# Mutations in a nanobody designed against adenosylhomocysteine nucleosidase

A tyrosine on a strand of adenosylhomocysteine nucleosidase from *Desulforhabdus amnigena* offered the starting nanobody both its ring and its backbone, with a glutamate and a glycine-containing helix nearby. All structures were predicted, and every binding outcome was computed from them rather than measured.

Target: MEGKRVVLVRSPMGKVNNAITAQLLASRFHVDRIVSIGFAGAIDPSLEVGSVVVSERTLQHDFGVTKPYGDVWELPPTLGKPAEAEAGGWASSRGYAYGTILTGDRFVAAKEKRDWLRKKFSASAVDMGAAAIQEVCIQNGIPCLFIRIISDKAGSDARDHFDRSAQSVNYKSVEVLKEFLGHSNLPRRSR

Starting nanobody: QVKLEESGGGLVQAGRSLRLSCAASEHLDDLRLMGWFRQAPGKERESVAVISWRSGSTSYADSVKGRFTISRDNAKKTLYLQMNSLKPEDTAVYYCAAQRPGRAKFDSWGQGTQVTVSS

Co-folded model of the target and the binder:
């Protein structure tokens, strides 16, 4: 695809499944970078279904101490210094969003939860896998990037939005992947 | 929003250099990205160079790699673009832009400074 060697894998939803898939890519296929394209709910109200979000960072919003609204462990940024600016530069050249992608093991489908996440984390989007893949990439020294297409607005209608948008968002995902592979200057894994 | 003001543009012969500056009205400590964009007559505005404010890492459009350098001076609240080996196709209005944390895209823009490169 785009003249590059690509290992293409579909991961089931959730942090455990995404981590297993990412670790297999690292250990078995010895990939030198990972790009994850998938769907996400919009946390930022300016984002619409079909908007593209490129990750600046990822964070598990449901990992922390057991308290009301508990503490959250932040993961370090996964991309090295050049890759952060390259991702932001590419996003800006396409008119795409660039920001924080939250990950948790529950599909966010309530306006109150969405708004709380927005206020707490100033995040752009929420999914069910990105931060898990990021953790694997950190542990294996592999650069990674997350591209998410907004499939729903993470409110009470989120499941309906997701179901109605899935086909068009799938087509958009392929288009965006092709764009990225034609442009990519992300650093390769160190040996 | 951050108020941004560009300077340093002008008329210059091909092969020569210019340095653009972008002064900010307030501290830049918590920005996500800053960058330089340009718009030539009849064309869409395009990204030229981007710097990650926290990490200092940089990214450049292919058409300017090796010739342009983005940099910052936090003490002076200033972003720079050093433009070497200028070509007539670099002629454009150059804009400074910033993305604050919590904003999905660049949300602060300067008014622009004209750069004209004569052959």

Residues were numbered sequentially along each chain, without an antibody numbering scheme. Each mutant was compared with the parent, the best design up to that point.

## p.Arg32Ser

Binder Arg32 in CDR1 formed a salt bridge with target Glu56, lay against Tyr98 and Gly99, and hydrogen-bonded to the Tyr98 backbone. Predicted affinity after p.Arg32Ser was greatly reduced. The mutant could not be placed reliably, probably because the short, neutral serine left Glu56 without a charged partner.

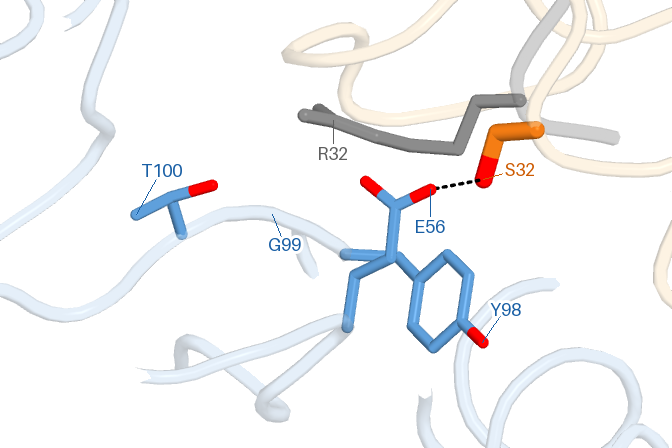
The p.Arg32Ser site, with the old side chain in gray, the new one in orange, and target Glu56, Tyr98, Gly99 and Thr100 in blue. Throughout, dashed lines are the polar contacts of just the one model drawn; a bond that most other predictions lack is treated as absent in the text.

## p.Arg32Ser and p.Lys105Leu

The same mutation was paired with replacement of CDR3 Lys105, which contacted target Tyr96 and Ala97 and hydrogen-bonded to the Gly95 backbone. This variant lost much of its predicted affinity and had no dependable binding mode. Because p.Arg32Ser alone did likewise, the leucine's effect remained unknown.

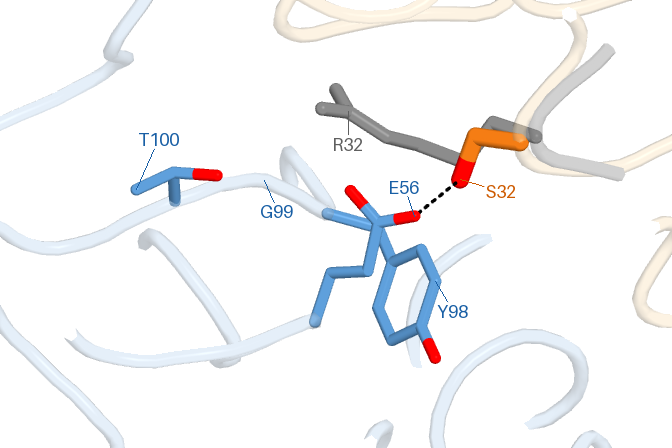
The double mutant's p.Arg32Ser site, with target Glu56, Tyr98, Gly99 and Thr100.

## p.Leu33Ser and p.Ser59Phe

Leu33 in CDR1 rested against target Gly88 and Tyr98, and Ser59 in CDR2 against Ala85. Carrying both mutations, the nanobody was predicted to bind far more weakly than the parent. Its position was uncertain. Lost hydrophobic contact, crowding by the phenylalanine, or both could have been responsible.

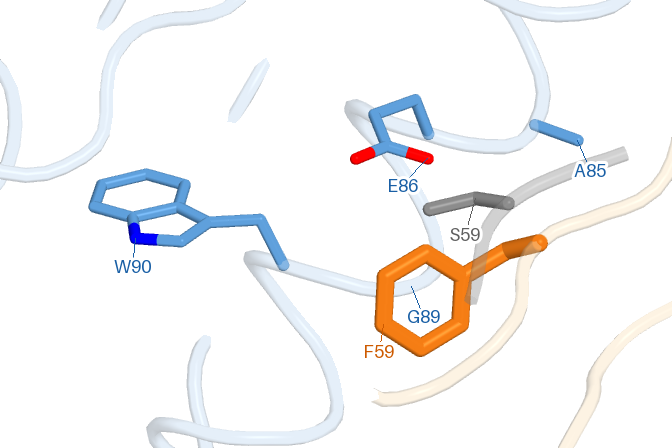
The p.Ser59Phe site, with target Ala85, Glu86, Gly89 and Trp90.

## p.Val50Asp and p.Gln99Glu

Val50 in CDR2 covered target Gly89, while Gln99 in CDR3 hydrogen-bonded to the Tyr98 backbone. Introducing both acids gave much looser predicted binding, with no trustworthy placement. Burying a carboxylate is costly, and glutamate lacks glutamine's hydrogen-bond donor, but the two effects were not separated.

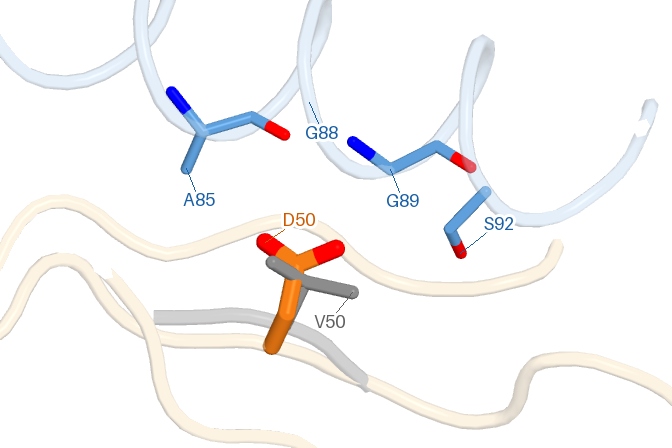
The p.Val50Asp site laid onto the parent's pose, with target Ala85, Gly88, Gly89 and Ser92.

## p.Ser52Asp

Ser52 in CDR2 touched target Ala85. Predicted affinity after p.Ser52Asp was essentially unchanged, and the parent was retained. The aspartate only grazed Tyr98. Elsewhere, binder Arg103 approached the like-charged target Arg118, and binder Lys105 lost contact with Ala97. The serine's contact seemed to contribute little.

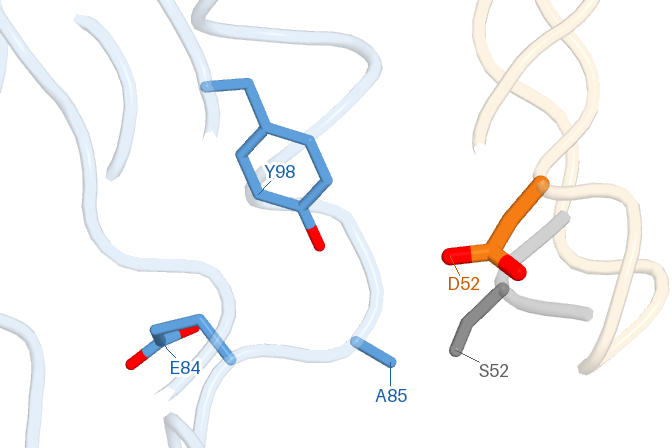
The p.Ser52Asp site, with target Glu84, Ala85 and Tyr98.

## p.Leu33Asn

Binder Leu33, lying against target Gly88 and Tyr98, was replaced on its own. The p.Leu33Asn variant suffered a large loss of predicted affinity and could not be positioned with confidence. Asparagine is close to leucine in size, which suggested that this surface needed a nonpolar partner.

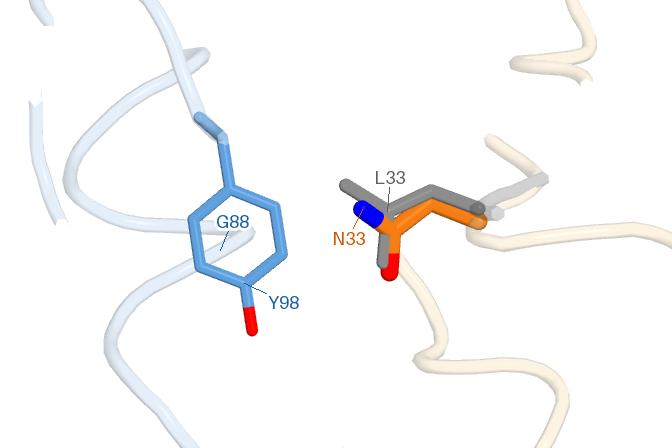
The p.Leu33Asn site, with target Gly88 and Tyr98.

## p.Leu33Asn and p.Phe106Glu

The mutation of Leu33 was combined with one at CDR3 Phe106, which only brushed target Ser92. Carrying both, the nanobody was expected to bind far more weakly than the parent. No reliable arrangement emerged, as with p.Leu33Asn alone, so the glutamate could not be judged.

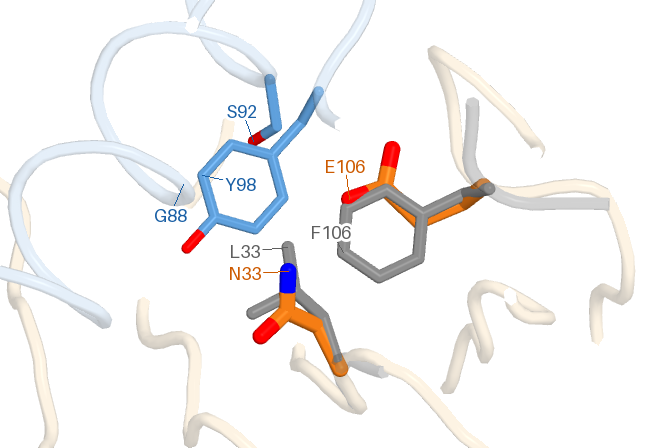
The p.Leu33Asn and p.Phe106Glu sites laid onto the parent's pose, with target Gly88, Ser92 and Tyr98.

## p.Ser57Tyr

Binder Ser57 in CDR2 hydrogen-bonded to the backbone of target Ala85. Introducing p.Ser57Tyr loosened modelled binding sharply and left the complex poorly defined. A bulky ring may not have fitted where serine approached the main chain so closely.

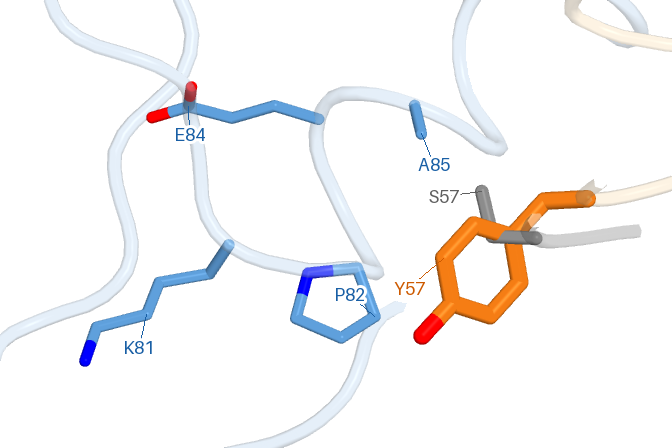
The p.Ser57Tyr site, with target Lys81, Pro82, Glu84 and Ala85.

## p.Arg54Tyr and p.Ser57Asn

In CDR2, binder Arg54 sat near the like-charged target Arg57, and binder Ser57 bonded to the Ala85 backbone. Predicted affinity after both mutations was greatly reduced, and the orientation was uncertain. Any relief of repulsion was apparently outweighed, although either larger or differently shaped side chain could have caused the loss.

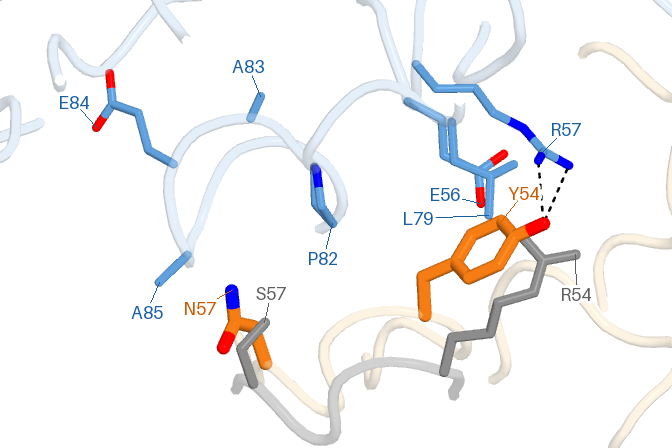
The p.Arg54Tyr and p.Ser57Asn sites, with target residues including Glu56, Arg57, Glu84 and Ala85.

## p.Ser59Pro

Binder Ser59 lay against target Ala85. The p.Ser59Pro variant lost much of its computed affinity and yielded no credible placement. Proline restricts the backbone and removes its amide hydrogen, so it may have distorted the strand flanking the CDR2 loop.

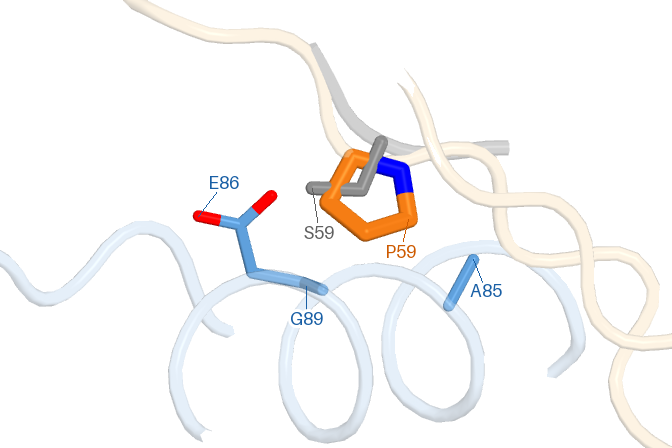
The p.Ser59Pro site laid onto the parent's pose, with target Ala85, Glu86 and Gly89.

## p.Lys105Tyr

Binder Lys105 bonded to the target Gly95 backbone and ran alongside Tyr96 and Ala97. Carrying p.Lys105Tyr, the nanobody was predicted to bind more strongly, and it became the parent. The tyrosine gave up the hydrogen bond but kept the Tyr96 and Ala97 contacts and reached Leu47. Its ring probably covered this largely nonpolar patch better than a flexible, charged chain.

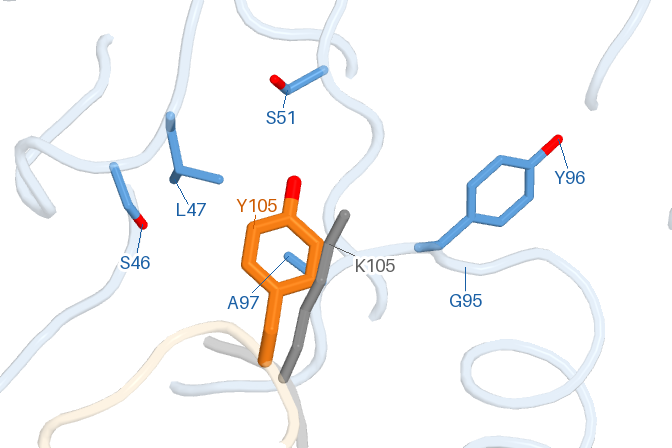
The p.Lys105Tyr site, with target residues including Leu47, Gly95, Tyr96 and Ala97.

## p.Arg32Ile and p.Pro101Arg

Binder Arg32 held the salt bridge to target Glu56 and contacted Tyr98 and Gly99, whereas CDR3 Pro101 scarcely reached Ser122. Introducing both mutations gave tighter predicted binding, and both were carried forward. Ile32 lay against Glu56 and Tyr98, while Arg101 took over the salt bridge and also contacted target Arg57 despite their like charges. Binder Ala104 lost its backbone hydrogen bond to Asp44 and its contact with Leu47.

The contrast with p.Arg32Ser suggested that Glu56 needed a positive partner, which another loop could supply. Neither mutation was tested alone, so the gain belonged to the pair.

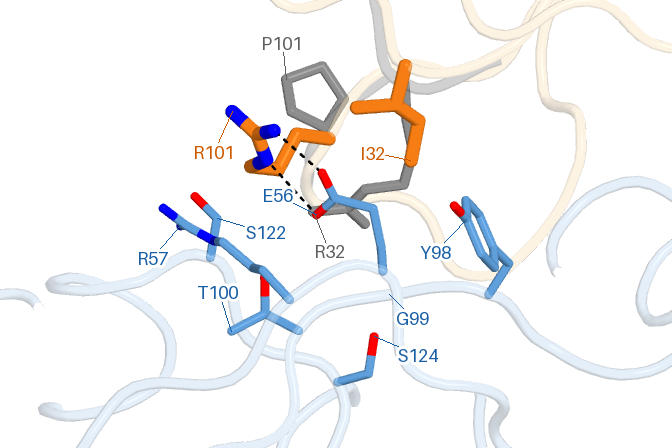
The p.Arg32Ile and p.Pro101Arg sites, with target residues including Glu56, Arg57, Tyr98 and Ser122.

## p.Ala104Pro

Ala104 in CDR3 formed a backbone-to-backbone hydrogen bond with target Tyr98. Predicted affinity after p.Ala104Pro was about the same, and the mutation was not kept. Proline preserved that bond and touched Asp44, consistent with this position acting mainly through its backbone.

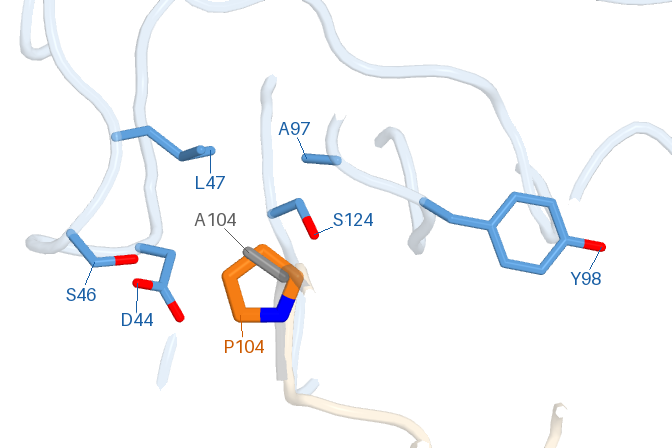
The p.Ala104Pro site, with target residues including Asp44, Leu47 and Tyr98.

## p.Leu33His

Binder Leu33 still rested on target Gly88 and Tyr98. The p.Leu33His variant lost a great deal of predicted affinity and was discarded. Histidine touched the same residues, and binder Ala104 regained its Asp44 and Leu47 contacts, so the contacts did not explain the loss. As with serine and asparagine, polarity was a plausible cause.

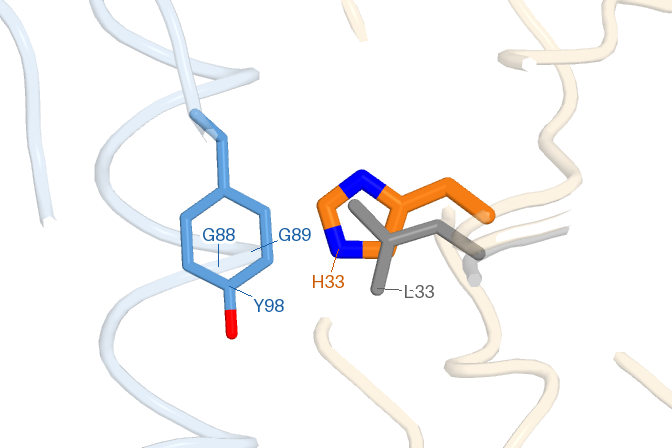
The p.Leu33His site, with target Gly88, Gly89 and Tyr98.

## p.Phe106Tyr

In the current parent, binder Phe106 lay against target Ser92. Carrying p.Phe106Tyr, the nanobody was predicted to bind more strongly, and the mutation was kept. Tyrosine preserved the contact and added a hydrogen bond to Ser92, a likely source of the gain. Binder Ala104 also recovered its Asp44 bond and Leu47 contact, while binder Ser52 parted from Ala85.

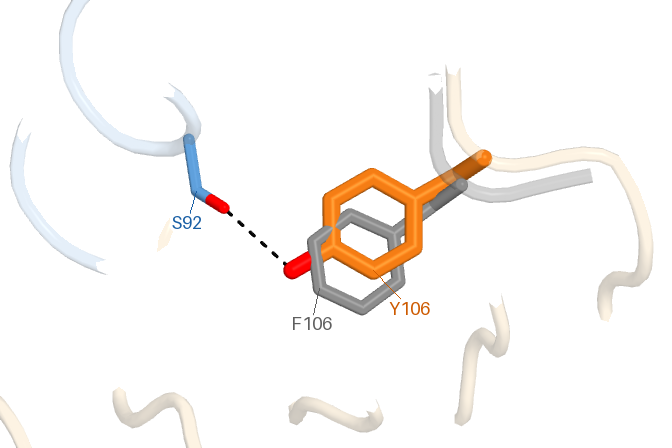
The p.Phe106Tyr site, with target Ser92.

## Final design and preferences of the site

The best design combined p.Arg32Ile, p.Pro101Arg, p.Lys105Tyr and p.Phe106Tyr. It had a confidently modelled interface and was predicted to bind far better than the starting nanobody.

Final nanobody: QVKLEESGGGLVQAGRSLRLSCAASEHLDDLILMGWFRQAPGKERESVAVISWRSGSTSYADSVKGRFTISRDNAKKTLYLQMNSLKPEDTAVYYCAAQRRGRAYYDSWGQGTQVTVSS

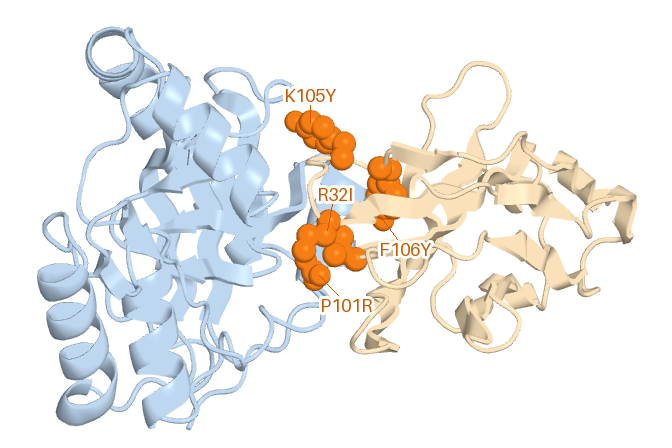
The final complex, with the target in pale blue, the binder in pale orange, and side chains that differ from the start as orange spheres.

The predictions favored a binder that surrounded target Tyr98, with nonpolar Ile32 and Leu33 against it and Gln99 and Ala104 bonding to its backbone. They also favored an arginine paired with target Glu56, supplied best from binder position 101 alongside Ile32. Tyrosine suited position 105, over target Leu47, Tyr96 and Ala97, and position 106, where it could bond to Ser92. Along the target's Ala85 to Gly89 stretch, the preferred design kept the compact Val50, Ser57 and Ser59.

The predictions disfavored leaving Glu56 unpaired and placing a polar residue at binder position 33, a bulky ring at 57 or proline at 59. Acids at 50 and 99 were unfavorable together, whereas aspartate at 52 and proline at 104 were tolerated without benefit.